The binder covered a largely helical face of an archaeal UPF0033 domain-containing protein, where a hydrophobic patch lay beside basic side chains and was bordered by loops. The binder was a nanobody, and it met this surface with all three complementarity-determining regions (CDRs) and part of its framework. All structures and binding outcomes described here were computed, not measured.

Target sequence: MTFEDTPTETLDAKGLNCPMPVVEAKRAVDDLDDGDVLEVVATDPGSVNDVAGWADNTPGVELEAQDEDETGGDTSSSDEPTRTIYTHYVRKTE

Starting binder sequence: EVQLVESGGGVVQPGGSLRLSCAASGFTDDNPYGYWYRQAAGIERELIAAILAKGYPLYVDSVKGRFTISRDNSENTMYLQMNSLRAEDTGLYYCARDDPYSSSPSDEEGYIWGQGTLVTVSS

Predicted structure:
């Protein structure tokens, strides 16, 4: 939760099961310019390890930060349950 | 011209193993990404494994620990080693890769696909 810069692009990967958040993140990063930051928003807790592992093993991609937060909150009038949102900030460095 | 050709499918008993191959030709990319998809009867194709730059592998949970994706760049061939096969693994297996000439890399419609190889797991 230390990344405060505005990301260049946001990828909505909510509802995707691993490994799809990483596959989609790879596609999005390939379209970015050097120095750009992709914000990846996911709901599968497995994305935390998958994104980190991908970035660690991929020259030209750096994981800047990972956050988690909860959505929802008003359960008295909503069908949508509270769920954890995992946000990954990935910089294209090459 | 870019082509993918799968091989290695067949009939195997539960607990058995098969190795699928995906031979590629015509690709000019230095670090191609590759994918294996599976399609069971009546279901849309689903991604089951991917191999990213530098050979980094990714898997869906249902095949982790049983399937291994790999690539031999000298033969321009991608592999899927399938162990501990189960009846639910039965289906048509497709290999795919990013299309180096596509201007739309965002989804499966932009991939180059093989024709598929059938895997049947039954006693």
């Amino acid at each position: 939760m230390t990344f405060e810069d505005t990301p260049t692009e946001t990828l909505d990967a909510k509802g995707l099961n691993c490994p799809m958040p990483v596959v989609e993140a790879k596609r999005a990063v390939d379209d970015l310019d050097d120095g750009d930051v992709l914000e990846v928003v996911a709901t599968d807790p497995g994305s935390v390890n998958d994104v980190a592992g991908w970035a660690d093993n991929t020259p030209g991609v750096e994981l800047e930060a990972q956050d988690e937060d909860e959505t929802g909150g008003d359960t008295s009038s909503s069908d949508e349950p509270t769920r954890t949102i995992y946000t990954h900030y990935v910089r294209k460095t090459e | 011209e870019v082509q993918l050709v799968e091989s290695g499918g067949g009939v195997v008993q539960p607990g058995g193993s098969l190795r699928l191959s995906c031979a590629a030709s015509g690709f000019t990319d230095d670090n191609p990404y590759g994918y294996w998809y599976r399609q069971a009867a009546g279901i849309e194709r689903e991604l089951i494994a991917a191999i990213l730059a530098k050979g980094y592998p990714l898997y869906v949970d249902s095949v982790k620990g049983r399937f291994t994706i790999s690539r031999d760049n000298s033969e321009n061939t991608m592999y899927l080693q399938m162990n501990s096969l189960r009846a639910e693994d039965t289906g048509l297996y497709y290999c795919a890769r990013d299309d180096p000439y596509s201007s739309s890399p965002s989804d499966e419609e932009g991939y180059i696909w093989g024709q598929g190889t059938l895997v049947t797991v039954s006693s």

In the starting model, the binder's Leu47, Leu58 and Val60 lay over the target's Pro19, Met20, Val22 and Asp50, while its Leu52 and Tyr56 covered the target's Gly53, Trp54 and Asn57. Binder Tyr33 and Asp98 engaged target Lys26, and binder Ser106 and Tyr111 made hydrogen bonds with target Arg27. Each trial edited the best design so far, termed the current lead, and only edits predicted to improve on it were carried forward.

## Trial 1: Asp107→Trp

Computed against the starting design, Asp107→Trp was flat for binding. The CDR3 aspartate had only grazed target Arg27, whereas tryptophan lay against target Met20. Binder Tyr35 gained contact with target Val23, and binder Asp98 and Ser104 with Arg27, but binder Val60 left target Pro19 and binder Tyr111 lost its hydrogen bond. Gains and losses may have cancelled, and the edit was dropped.

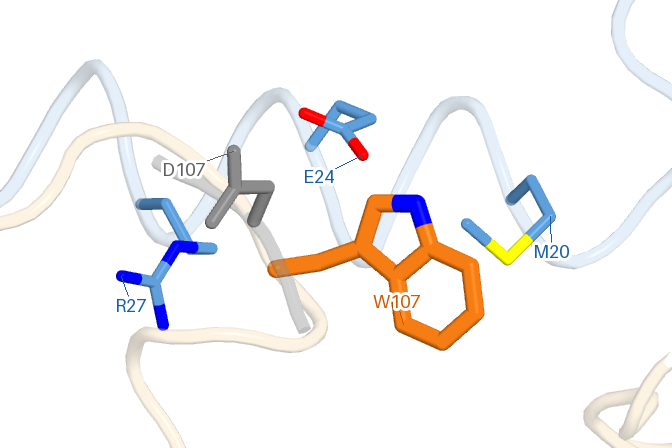
Asp107→Trp, with the old side chain in gray, the new one in orange, and target Met20, Glu24 and Arg27 in blue. In every panel, a dashed line is a polar contact in that particular model; some don't hold up in repeat predictions, and the text doesn't count them.

## Trial 2: Lys54→Arg + Tyr111→Asn

The complex bearing Lys54→Arg + Tyr111→Asn was predicted to be tighter, and this variant became the current lead. In CDR2, arginine settled against target Pro59, which lysine had only brushed. In CDR3, asparagine preserved the hydrogen bond to target Arg27. The binder's Tyr35 and Ala53 also gained packing on the target's Val23 and Thr58, respectively, and binder Asp98 formed a salt bridge with Arg27. Neither edit could be credited alone.

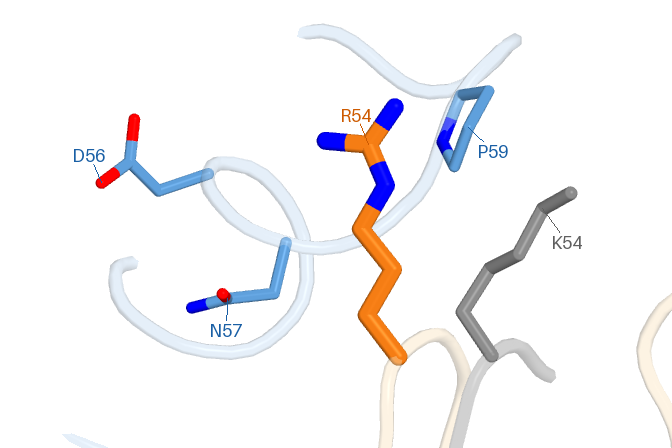
Lys54→Arg beside target Asp56, Asn57 and Pro59.

## Trial 3: Leu58→Phe

Introduced into CDR2, Leu58→Phe compromised the predicted affinity and was rejected. Leucine had fitted among target Pro19, Val22 and Asp50, but the variant could not be placed reliably. A larger, rigid ring may have suited this space poorly.

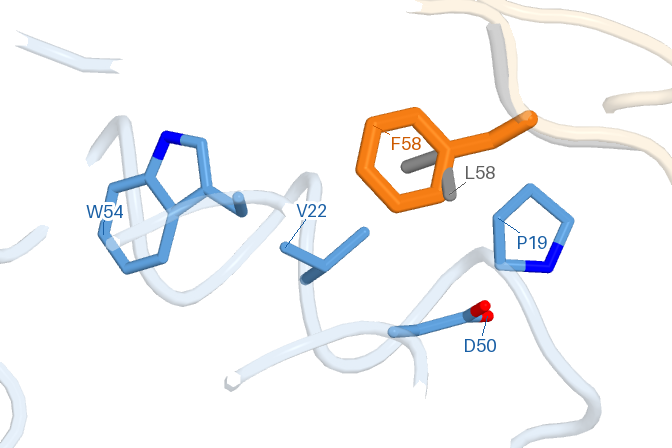
Leu58→Phe among target Pro19, Val22, Asp50 and Trp54.

## Trial 4: Tyr35→Thr

With Tyr35→Thr present, the binder's modelled hold loosened greatly, and tyrosine was retained. Its ring in CDR1 had rested on target Val23, and the variant had no dependable binding geometry. Threonine was probably too short to cover the valine.

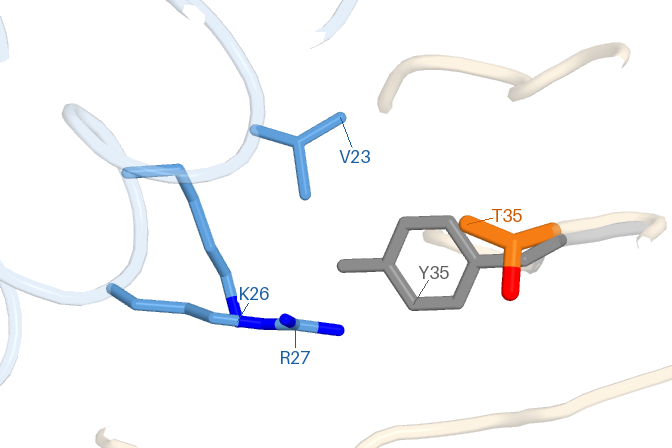
Tyr35→Thr, laid onto the earlier design's pose, with target Val23, Lys26 and Arg27.

## Trial 5: Ala53→Leu

When Ala53→Leu was introduced into the current lead, predicted binding held steady. The CDR2 alanine had touched target Thr58; leucine extended this contact to target Pro59, and binder Pro105 gained a backbone hydrogen bond to target Arg27. The extra nonpolar contact with this target loop brought no evident benefit, so the edit was set aside.

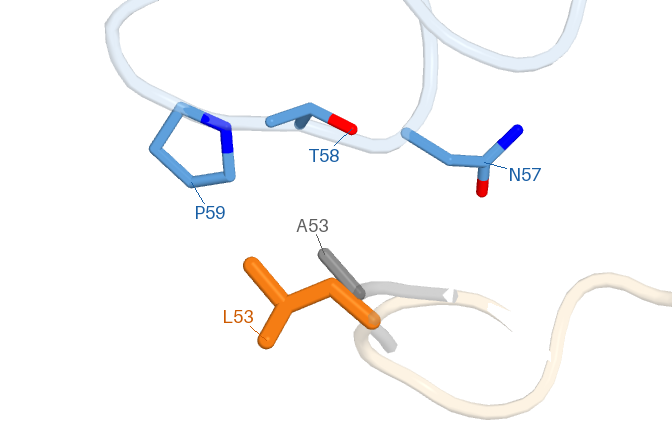
Ala53→Leu beside target Asn57, Thr58 and Pro59.

## Trial 6: Tyr56→Asp

In a word, the prediction for Tyr56→Asp was worse. In the current lead, this CDR2 tyrosine lay across target Gly53, Trp54 and Asn57, whereas the variant's placement was uncertain. Aspartate removed a broad ring suited to covering a helix at a glycine, and its charge may have been unwelcome near target Asp50. Tyrosine stayed.

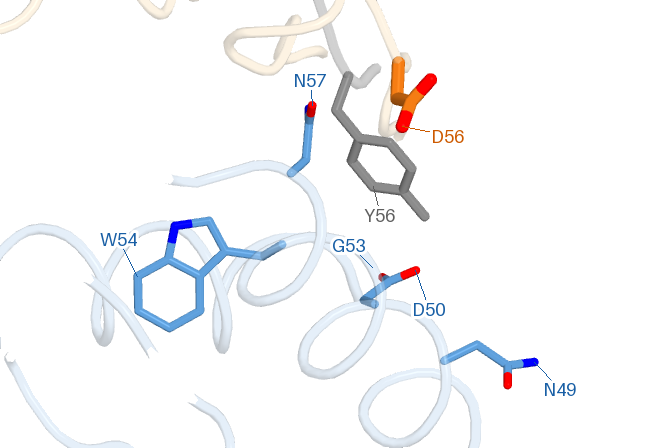
Tyr56→Asp with target Asn49, Asp50, Gly53, Trp54 and Asn57.

## Trial 7: Ala50→Lys

Compared with the current lead, Ala50→Lys was computed to be strongly negative for binding and was discarded. The CDR2 alanine had been just within reach of target Val23, and no reliable complex emerged with lysine. A long, charged side chain probably found neither room nor a partner beside this hydrophobic surface.

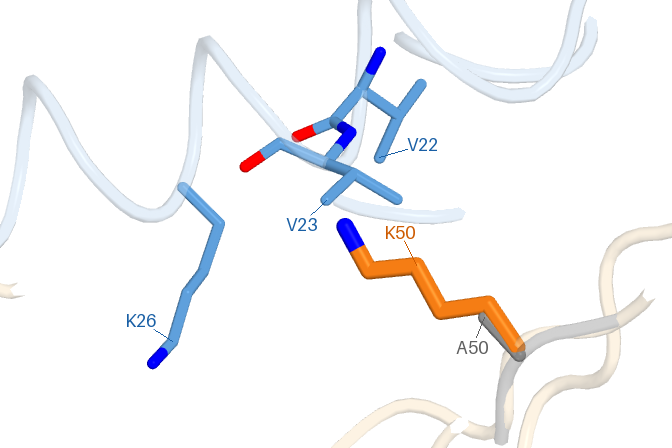
Ala50→Lys, laid onto the earlier design's pose, with target Val22, Val23 and Lys26.

## Trial 8: Ala53→Gln

The complex formed with Ala53→Gln was predicted to be tighter, and the edit was carried forward. Alanine had packed against target Thr58, whereas glutamine only skimmed target Thr58 and Pro59. The contacts did not explain the gain, although a polar side chain may have suited this edge of the site better than alanine or leucine.

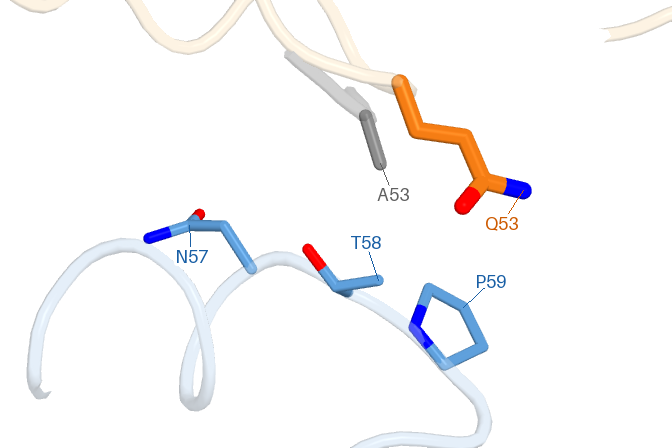
Ala53→Gln beside target Asn57, Thr58 and Pro59.

## Trial 9: Pro105→Arg

Placed in CDR3, Pro105→Arg improved the predicted affinity and joined the current lead. Proline had made only glancing contact with target Glu24 and Arg27. Arginine formed salt bridges with the target's Glu9 and Asp31, lay against its Ala28 and made a backbone hydrogen bond to its Arg27. Binder Asp107 also paired with Arg27, while binder Ser106 lost its bond there. Reaching the acidic residues with a positive charge plausibly accounted for the gain.

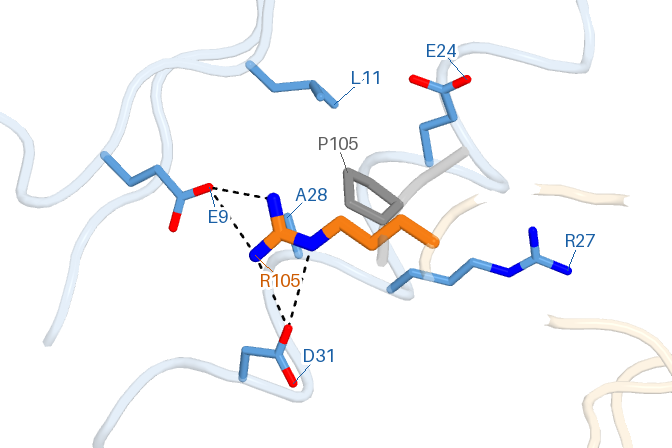
Pro105→Arg with target Glu9, Leu11, Glu24, Arg27, Ala28 and Asp31.

## Trial 10: Gly110→Asn

Once Gly110→Asn was present, the computed hold on the target weakened sharply, and the edit was rejected. The CDR3 glycine had lightly touched target Arg27, while asparagine found no stable partner on the target. Binder Gln53 gained packing on target Thr58, but binder Arg105 and Asp107 both lost their bonds to Arg27. Glycine may have permitted a loop shape that asparagine disturbed.

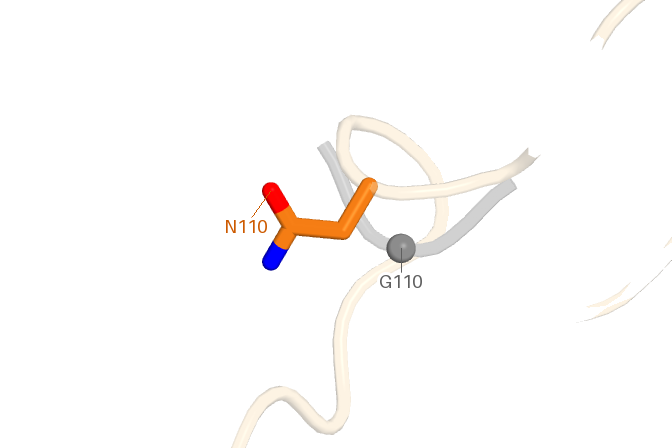
Gly110→Asn, with no target residue near enough to be drawn.

## Trial 11: Tyr35→Trp

When Tyr35→Trp was introduced, predicted binding declined, and the current lead stood. Tryptophan still covered target Val23, but binder Asp98 now lay near the like charge of target Asp30. Together with the larger loss for threonine, this suggested that the position needed a ring, but that a bulkier one shifted its neighbours unfavourably.

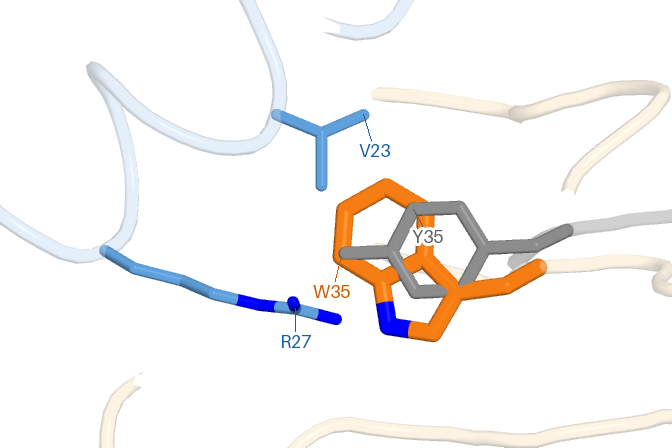
Tyr35→Trp beside target Val23 and Arg27.

## Trial 12: Asn111→Ile

Put briefly, Asn111→Ile was predicted to be far worse, and it was not kept. Isoleucine lay against target Arg27 but could not form the side-chain hydrogen bond available to tyrosine and asparagine. Binder Arg105 also lost its interactions with target Glu9, Arg27 and Ala28. A polar partner for Arg27 therefore appeared to help position the rest of CDR3.

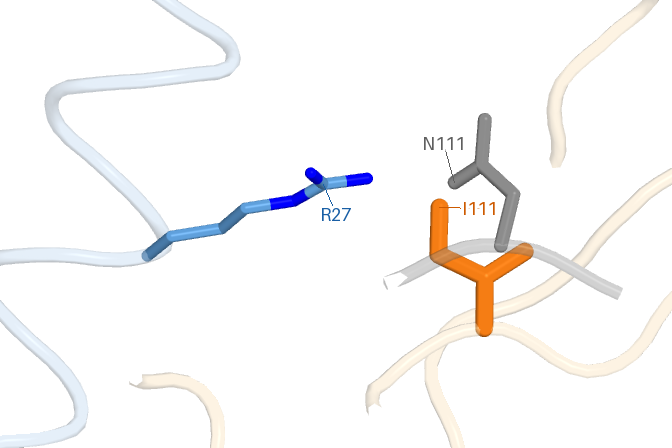
Asn111→Ile beside target Arg27.

## Trial 13: Leu52→Met

Computed against the current lead, Leu52→Met made no clear difference to binding and was not adopted. Both side chains rested on target Trp54, and the variant added contacts from binder Gln53 and Tyr56 to target Thr58 and Trp54, respectively. This CDR2 position seemed to accept either of two similarly sized hydrophobic residues.

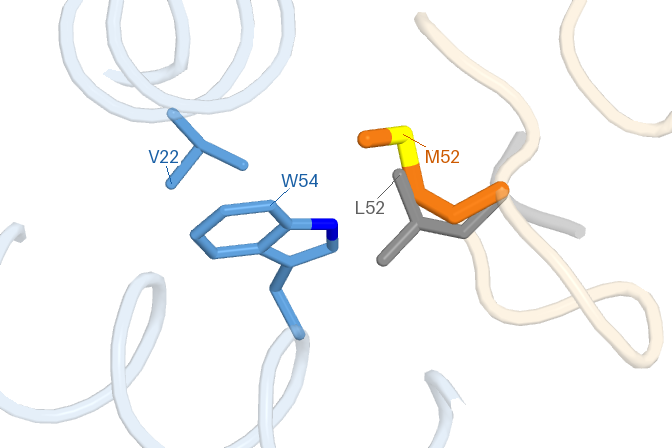
Leu52→Met beside target Val22 and Trp54.

## Trial 14: Tyr33→His

The complex bearing Tyr33→His was expected to be much looser, so tyrosine remained. In CDR1, it had packed against target Lys26 and Trp54 and made a hydrogen bond to the latter. Histidine kept only the lysine contact, probably because its shorter side chain could not span both residues.

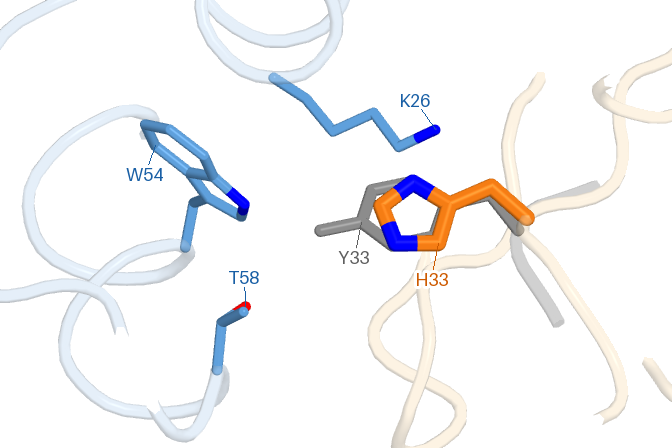
Tyr33→His with target Lys26, Trp54 and Thr58.

## Trial 15: Asp107→Pro

Introduced into the binder, Asp107→Pro gave a higher predicted affinity and was carried forward. The salt bridge to target Arg27 was exchanged for packing on target Met20, which the binder's framework Tyr37 now also contacted. Tryptophan had reached Met20 without benefit in an earlier background, so that contact alone seemed insufficient. Proline may have added a compact fit and a stiffer loop.

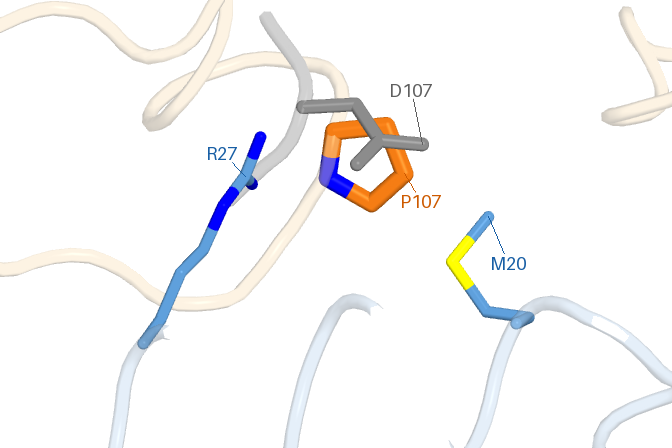
Asp107→Pro beside target Met20 and Arg27.

## Trial 16: Ser103→Arg

With Ser103→Arg in place, the modelled hold was essentially unchanged, and the edit was left out. Serine and arginine alike made only marginal contact with target Asp31. Unlike at binder position 105, the added charge formed no salt bridge, perhaps because this part of CDR3 lay too far from the surface.

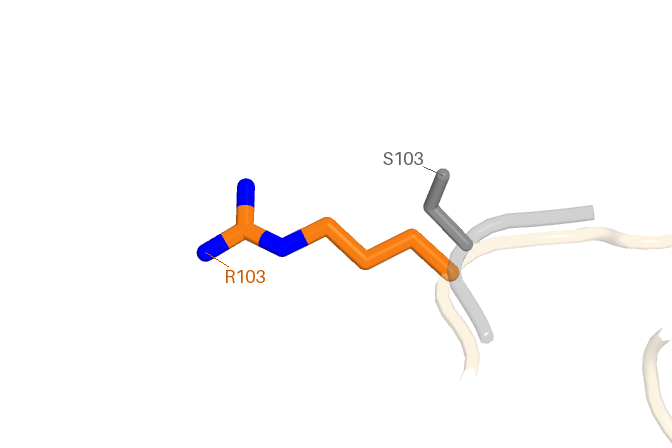
Ser103→Arg, with no target residue near enough to be drawn.

## Trial 17: Tyr33→Leu

When Tyr33→Leu was introduced into the current lead, predicted binding fell steeply, and the edit was rejected. Tyrosine had lain along target Lys26 and hydrogen-bonded to target Trp54, whereas the variant gave no trustworthy arrangement. As with histidine, the loss suggested a need for tyrosine's combination of ring, reach and hydroxyl group.

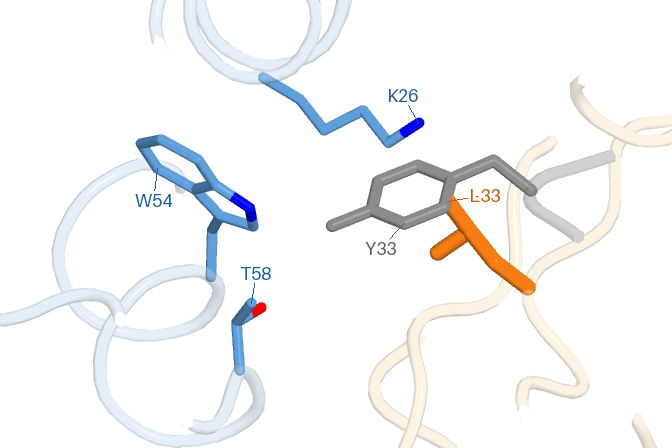
Tyr33→Leu with target Lys26, Trp54 and Thr58.

## The resulting design and the target's preferences

The best design overall carried Ala53→Gln + Lys54→Arg + Pro105→Arg + Asp107→Pro + Tyr111→Asn. It was predicted to bind far better than the start, and its interface was modelled with confidence.

Final binder sequence: EVQLVESGGGVVQPGGSLRLSCAASGFTDDNPYGYWYRQAAGIERELIAAILQRGYPLYVDSVKGRFTISRDNSENTMYLQMNSLRAEDTGLYYCARDDPYSSSRSPEEGNIWGQGTLVTVSS

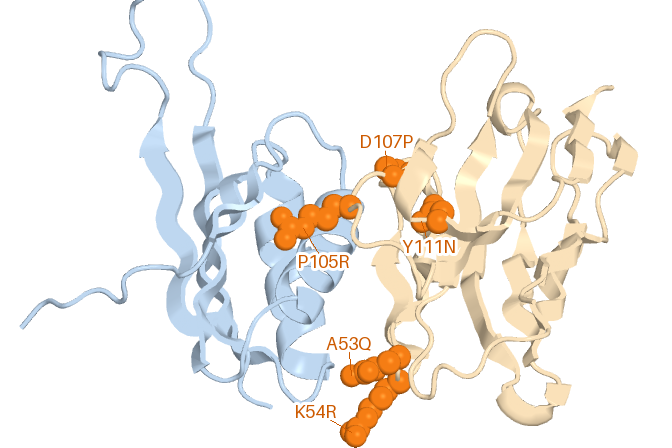
The final complex, with the target in pale blue, the binder in pale orange and the side chains that differ from the start as orange spheres.

The predictions favoured a binder that covered the target's nonpolar surface with closely sized side chains. Tyrosine was preferred at binder position 33 against target Lys26 and Trp54, at 35 over target Val23, and at 56 across target Gly53 and Asn57. Leucine suited binder position 58, and either leucine or methionine suited 52, while the binder's Tyr37, Leu47 and Pro107 gathered around target Met20.

On the charged side, the models favoured binder Asp98 paired with target Lys26 and Arg27, a hydrogen-bonding residue at binder position 111, and binder Arg105 reaching target Glu9. Glutamine was preferred at binder position 53, for unclear reasons. The predictions argued against replacing the binder's Tyr33, Tyr35 or Tyr56, enlarging its Leu58, putting a long, charged residue in place of its Ala50, adding a side chain at its Gly110, or making its position 111 nonpolar.